Changing a minibinder against an AsnC family regulator

The target is an AsnC family transcriptional regulator from Candidatus Verstraetearchaeota.

Target sequence: MPEGCAEREPKIDDLDRKIIEILRSDGRASFRSIASKVGLSSVAVRERINKLLKENVIKGFFAHIDASKIGRGTSAIFDVIAEPSMIEKVGAEIAKFDEVVRVYERMSGSELHVHALFRNQKEMEDFIKDKLYKIPGIVNVKASLVLRRYKIDPSLSI

Starting binder: PTRRELLEIIAEDAREELKDILTDEDIQRMIDRVEEVMKDPSVKSILVEVELEFKKDGMKRTVIVLYEDEDGEFNPIISIEKNQ

Here is the predicted structure of the unmutated complex.
Amino acid sequence: MPEGCAEREPKIDDLDRKIIEILRSDGRASFRSIASKVGLSSVAVRERINKLLKENVIKGFFAHIDASKIGRGTSAIFDVIAEPSMIEKVGAEIAKFDEVVRVYERMSGSELHVHALFRNQKEMEDFIKDKLYKIPGIVNVKASLVLRRYKIDPSLSI
Amino acid sequence: PTRRELLEIIAEDAREELKDILTDEDIQRMIDRVEEVMKDPSVKSILVEVELEFKKDGMKRTVIVLYEDEDGEFNPIISIEKNQ
């Protein structure tokens, strides 16, 4: 019976939990600020956070970005048909791309509805060719991008 | 803008952004159809879409122009399909 294999489950103690709670409310909290709140040195806090990152308890630190303010412009809708045995894996891979806002699985079980943002038609075309079609299991992609909407002012009936 | 000014804006946008898909003849056909539709004062907007379909053997590009009616429904005016 193997006995030397029972070692590596992530263990978090009460101090790790306090650090995690501080970071949940303020992901930019300094090691010094955290240290003062939990009663540790800044070095000890850093080491604990590095351990939590290494063990994937903390998956990372990320900004929540308003895409319209960085020029990512216009909404695109993709209907992606995938092999049924691959649909969950395909969806997970699509969700990793920065351009992708949302992925929904349709009730059919072979189709994904994807919402993504692009500056223009060429950027969308390149994404499909260079990124999306590299994913194994995709059968067909149909995508649409609203290029422009021109509202007609009712007062201009003349 | 006036209706004529709006048509000019649509044409210029198409020449600038869709020149890889549409010829000048295509753009003129599109503008002619939009102009006819815009004679109806109940039309609320014109929408220009690009649709891409990737198949085993190639890619299909379609420029679709629609109008929004008084009920908020979008109705196609013209579709220009390019296979390559």
């Amino acid at each position: 019976m193997p006995e030397g294999c029972a070692e590596r489950e992530p263990k978090i103690d009460d101090l790790d939990r306090k650090i995690i709670e501080i970071l949940r409310s303020d992901g930019r909290a300094s090691f010094r600020s955290i240290a003062s709140k939990v009663g540790l040195s800044s070095v000890a806090v850093r080491e604990r956070i590095n351990k939590l990152l290494k063990e994937n308890v903390i998956k990372g630190f990320f900004a929540h970005i308003d895409a319209s303010k960085i020029g990512r412009g216009t909404s695109a809708i993709f209907d992606v048909i995938a092999e049924p045995s691959m649909i969950e894996k395909v969806g997970a891979e699509i969700a990793k791309f920065d351009e992708v806002v949302r992925v929904y699985e349709r009730m059919s079980g072979s189709e994904l509805h994807v919402h993504a943002l692009f500056r223009n038609q060429k950027e969308m075309e390149d994404f499909i060719k260079d990124k999306l079609y590299k994913i194994p299991g995709i059968v067909n992609v149909k995508a649409s991008l609203v290029l422009r909407r021109y509202k007609i002012d009712p007062s201009l009936s003349i | 803008p006036t209706r004529r000014e709006l048509l000019e804006i649509i044409a210029e946008d198409a020449r600038e952004e869709l020149k890889d898909i549409l010829t000048d003849e295509d753009i003129q056909r599109m503008i002619d159809r939009v102009e006819e539709v815009m004679k109806d004062p109940s039309v609320k907007s014109i929408l220009v879409e690009v649709e891409l379909e990737f198949k085993k053997d190639g890619m299909k590009r379609t420029v679709i122009v629609l109008y929004e009616d008084e009920d908020g429904e979008f109705n196609p005016i013209i579709s220009i399909e390019k296979n390559q």

All structures and outcomes here are computed, not measured, so each ranking is a prediction about binding.

Step 1. Phe54Met ranks higher than the starting design and becomes the baseline. Like phenylalanine, methionine at this position in the binder's first strand rests against target Ile128, Lys129 and Tyr133, with backbone hydrogen bonds to Tyr133 and Val141. Nearby, binder Leu52 now reaches target Ile128, and binder Glu53 hydrogen-bonds to target Asn140. A flexible nonpolar side chain may let the strand settle better than a rigid ring does.

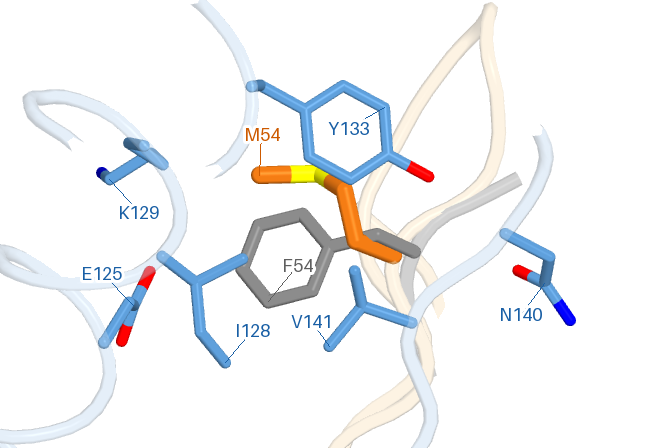
Phe54Met, with the old side chain in gray, the new one in orange, and target residues including Ile128, Lys129 and Tyr133 in blue. These views use one predicted model apiece and draw its polar contacts as dashes; only those that persist from model to model count as bonds in the text.

Step 2. Met54His ranks lower, so methionine stays. Histidine keeps the backbone bonds and the contacts with target Ile128 and Tyr133, but loses Lys129. Its shorter, polar ring probably covers this largely nonpolar patch less well.

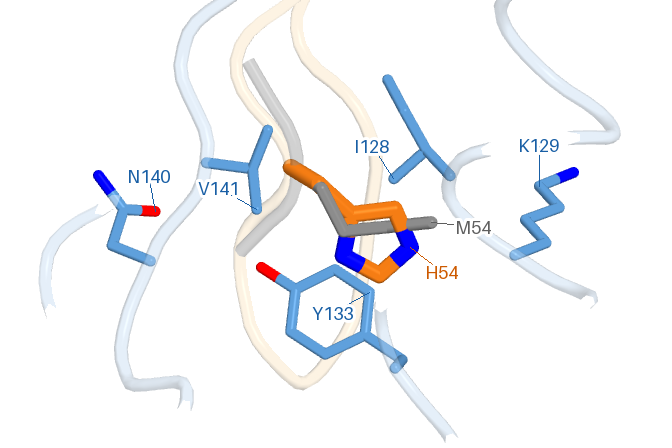
Met54His beside target Ile128, Lys129 and Tyr133.

Step 3. Glu17Asn/Ser45Ala/Glu51Leu ranks far lower and is dropped. In the baseline, binder Glu17 forms a salt bridge with target Arg148, Ser45 hydrogen-bonds to target Arg149, and Glu51 touches target Lys142. The variant cannot be placed reliably on the target, so its contacts are unknown. Removing polar partners from this positively charged stretch is a plausible cause, but no single change can be blamed.

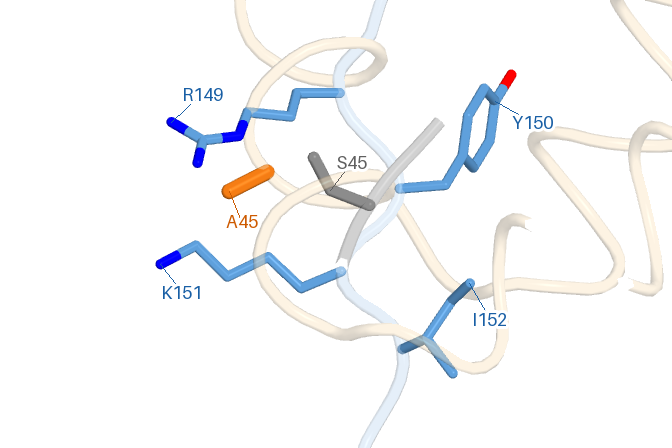
Ser45Ala near target Arg149 and Tyr150, with the variant laid onto the earlier design's pose.

Step 4. With Met54Tyr, the design ranks far lower, and the baseline stands. Tyrosine still touches target Ile128, Lys129 and Tyr133, but the backbone bonds to Tyr133 and Val141 disappear. Binder Ile21 and Val50 also lose target Gln121, and Leu52 loses target Ile128. Since phenylalanine kept those bonds, the added hydroxyl may be what pushes the strand out of place.

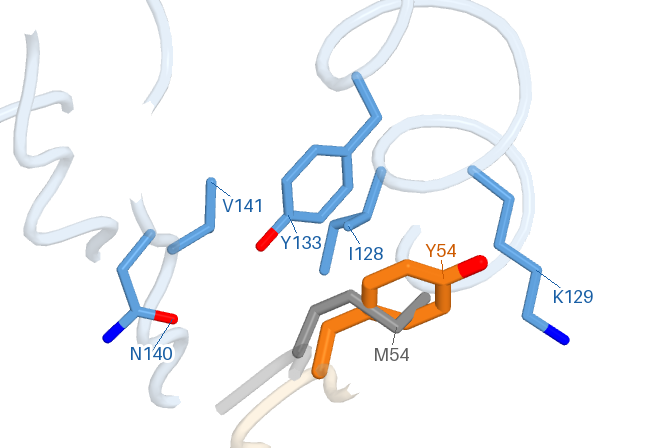
Met54Tyr among target Ile128, Lys129, Tyr133 and Val141.

Step 5. Glu49Gln/Val50Leu/Leu52Val ranks higher, and all three changes to the first strand are kept. Gln49 hydrogen-bonds to target Ser144, which glutamate only grazed. The longer Leu50 adds target Leu147 to its contact with Gln121, while the smaller Val52 gives up target Ile128 but holds Met124 and Glu125. Both keep their backbone bonds, though binder Ile21 loses target Gln121. Redistributing nonpolar bulk may improve the fit, but the new hydrogen bond could matter too.

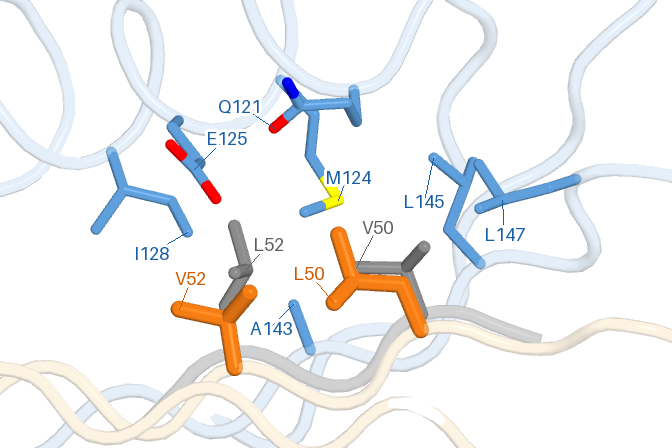
Leu52Val and Val50Leu with target Gln121, Met124, Ile128 and Leu147.

Step 6. Ala14Met ranks about level with the baseline and is not adopted. Alanine, in the binder's first helix, has no lasting contact with the target, whereas methionine reaches target Tyr150. Binder Asp13 also settles against that ring and Arg3 gains target Leu156, but Leu6 loses Tyr150. The gains and the loss may offset each other.

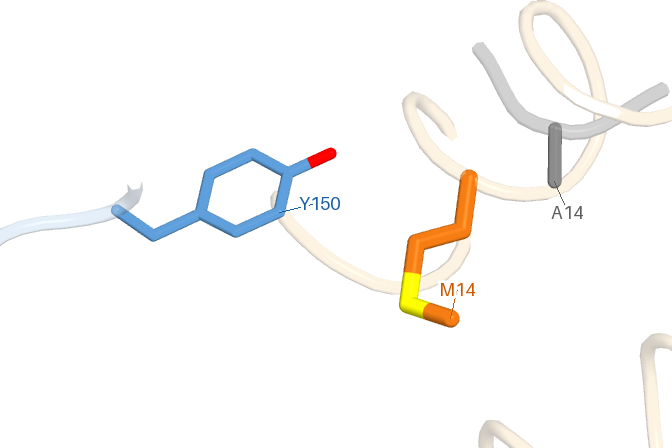
Ala14Met next to target Tyr150.

Step 7. Lys55Gln makes little difference to the ranking, so lysine remains. Lysine, late in the binder's first strand, lies against target Asn140, which glutamine only brushes. Binder Glu53 also loses its contact with target Lys142. These contacts appear to contribute little here.

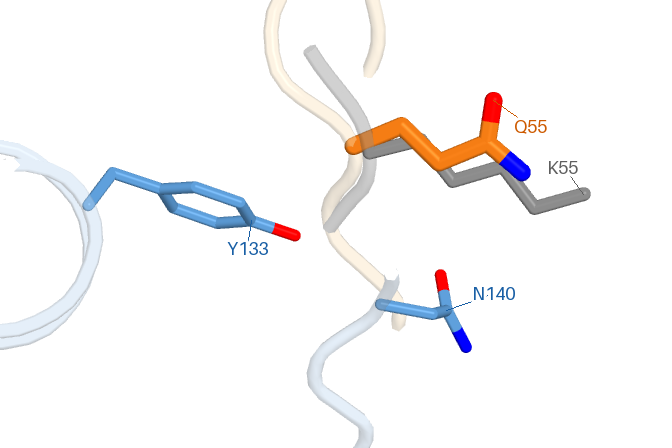
Lys55Gln near target Tyr133 and Asn140.

Step 8. Ala14Met/Glu51His/Phe74Trp ranks higher and is the new baseline. Met14 again meets target Tyr150. His51 sits against target Ser144, and Trp74, in the binder's third strand, against target Arg149, where their predecessors made only glancing contact. Among other shifts, binder Glu17 gains target Leu147 and Val52 loses target Glu125. A broad tryptophan ring is a good partner for arginine. Since Ala14Met alone was neutral, the gain probably involves His51, Trp74 or the combination.

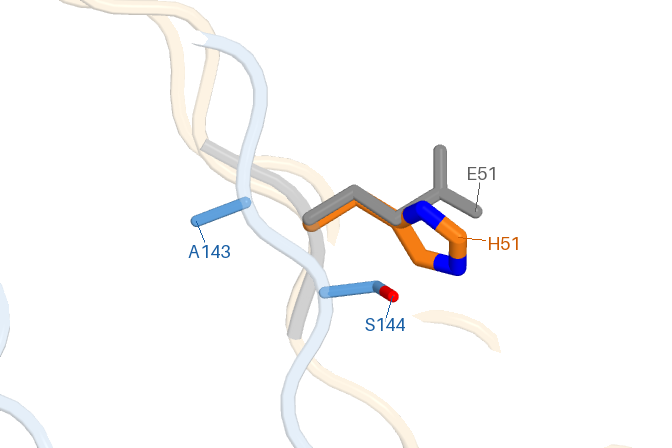
Glu51His beside target Ala143 and Ser144.

Step 9. Glu12Lys/Asp13Val/Glu17Asp, all in the first helix, ranks lower and is set aside. Position 12 stays clear of the target with either residue. Val13 still touches target Arg148 and Tyr150, but cannot make aspartate's salt bridge to the former or hydrogen bond to the latter. The shorter Asp17 keeps its bridge to Arg148 but no longer nestles against it or Leu147. Binder Met14, Ile21 and Val48 also lose contacts, suggesting a looser fit.

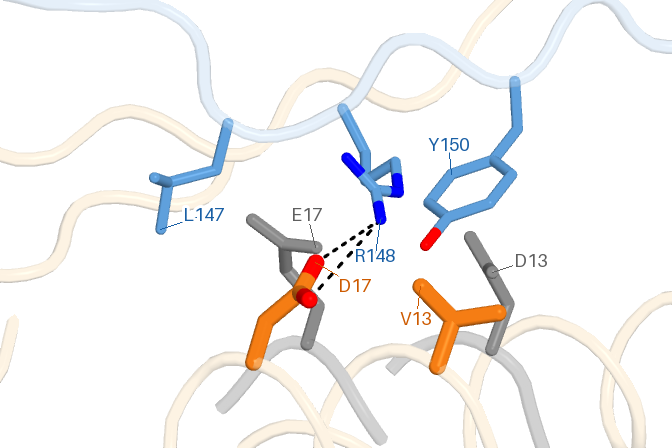
Glu17Asp and Asp13Val with target Leu147, Arg148 and Tyr150.

Step 10. Leu7Phe/Asp13Val/Glu17Asp ranks about the same as the baseline, which is retained. Position 7 has no stable target contact before or after. Val13 and Asp17 give up the same interactions as in step 9, yet binder Met14 and Ile21 keep theirs. Asp13's polar bonds are thus dispensable in at least one setting. The earlier drop may involve Glu12Lys, or Leu7Phe may compensate here; the contacts do not say which.

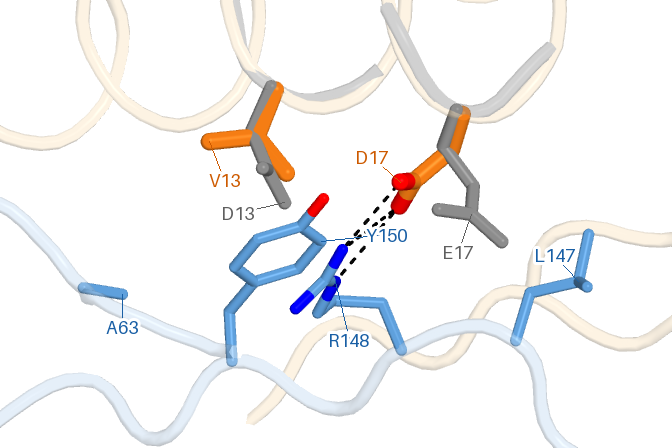
Glu17Asp and Asp13Val near target Arg148 and Tyr150, with the old binder laid onto the new pose.

Step 11. Met38Phe/Ile46Leu/Leu50Ile leaves the ranking essentially unchanged and is not carried forward. Phe38, in the second helix, touches target Ile152 as methionine did. Leu46 holds target Tyr150 but loses Ile152, and Ile50 matches leucine's contacts with target Gln121, Leu145 and Leu147. Elsewhere, binder Gln49 and Val52 gain contacts while Arg3 loses some. These positions seem to tolerate exchanges among nonpolar residues.

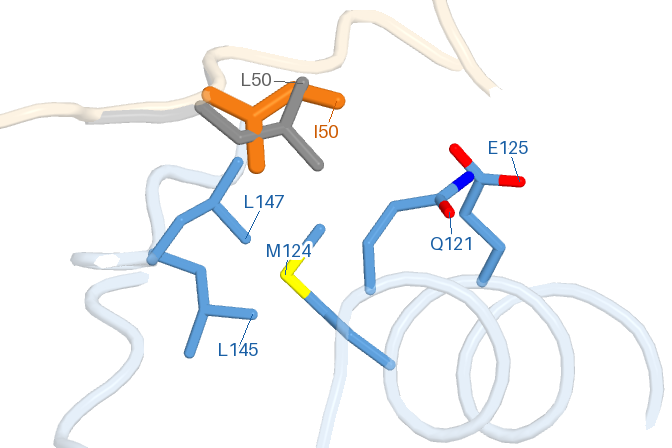
Leu50Ile among target Gln121, Leu145 and Leu147.

Step 12. Leu6Val/His51Glu/Met54Lys ranks lower, leaving the baseline in place. The shorter Val6 loses target Ile152 and Leu156, and nearby binder Arg3 loses much of its hold on the target's tail. Glu51 still touches target Ser144. Lys54 keeps the backbone bonds and trades target Glu125 for Tyr133, but brings a positive charge near target Lys129. Repulsion, lost packing or the removal of histidine could each contribute.

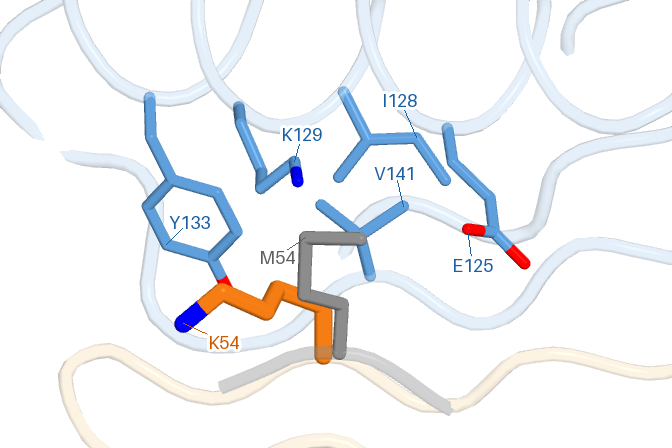
Met54Lys with target Glu125, Ile128, Lys129 and Tyr133.

Step 13. Asp13Glu/Ile21Val/Val52Leu ranks far lower and is discarded. Glu13 keeps the polar bonds to target Arg148 and Tyr150 but packs less against Arg148, and binder Met14 loses Tyr150. Val21, in a loop, scarcely reaches target Gln121, which isoleucine rested on. Leu52 adds target Glu125 and Ala143, while binder Met54 loses Glu125. Leucine may crowd the strand now that position 50 is larger, but the contacts do not clearly explain so large a drop.

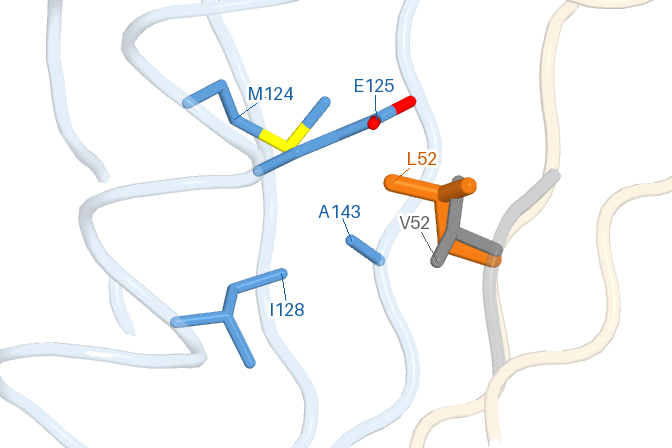
Val52Leu beside target Met124, Glu125 and Ala143.

Step 14. Arg3Gln/Glu53Ser/Arg61Ser ranks lower and is not kept. Arg3 lay along target Leu156, Ser157 and Ile158, with a backbone bond to Ser157, whereas glutamine only skims Leu156. Ser53 loses the hydrogen bond to target Asn140, and Ser61, in the second strand, loses the salt bridge to target Glu125. Binder Lys82 now pairs with Glu125, but this apparently cannot make up for shortening all three side chains.

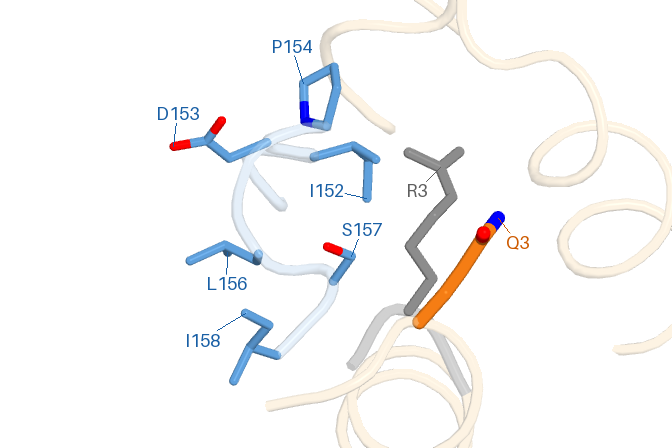
Arg3Gln near target Leu156, Ser157 and Ile158.

Step 15. For Asp13Glu/Glu53Ala/Trp74Met, the design ranks lower, and the baseline holds. As in step 13, Glu13 keeps its polar bonds while binder Met14 loses target Tyr150, hinting that the longer acid disturbs its neighbor. Ala53 cannot hydrogen-bond to target Asn140, and Met74 does not maintain tryptophan's contact with target Arg149. Any of these losses could account for the result.

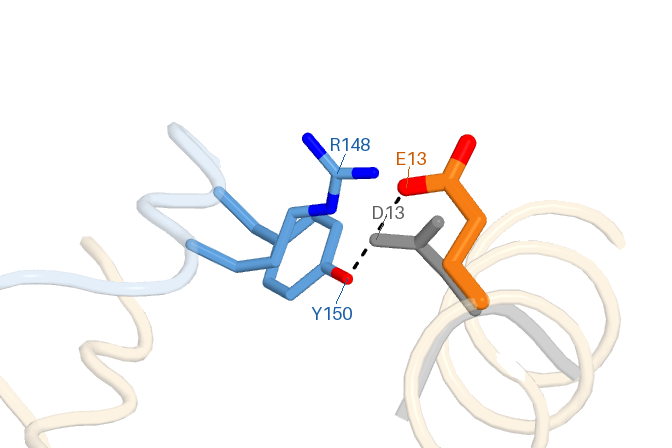
Asp13Glu with target Arg148 and Tyr150.

The best design is the one from step 8, carrying Ala14Met/Glu49Gln/Val50Leu/Glu51His/Leu52Val/Met54 in place of Phe54, together with Phe74Trp. It ranks far higher than the start, and its interface is predicted with confidence.

Final binder: PTRRELLEIIAEDMREELKDILTDEDIQRMIDRVEEVMKDPSVKSILVQLHVEMKKDGMKRTVIVLYEDEDGEWNPIISIEKNQ

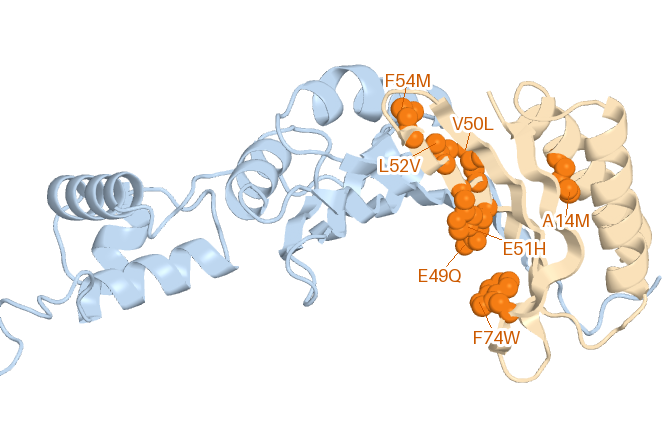
The whole final complex, with the target in pale blue, the binder in pale orange, and side chains that differ from the start as orange spheres.

Against this target, the predictions favor a binder strand whose backbone, at positions 44 to 54, pairs with the target from Val141 to Ile152. Its side chains facing the target's helices should be nonpolar: leucine or isoleucine at 50, valine at 52, and methionine at 54. Position 54 has the clearest evidence, with methionine ranking above phenylalanine, histidine and especially tyrosine.

Around that strand, the favored binder places Ile10 and Met14 against target Tyr150, acids at 13 and 17 by target Arg148, Trp74 on target Arg149, and His51 on target Ser144. Arg3 and Leu6 hold the target's tail, Ile21 meets target Gln121, and Glu53 and Arg61 reach target Asn140 and Glu125. Support for these choices comes mostly from modelled contacts and grouped changes, so it is less certain. The predictions argue against polar rings at 54, and more tentatively against lysine there, glutamate at 13, and shortening several of the side chains that reach the target's edges.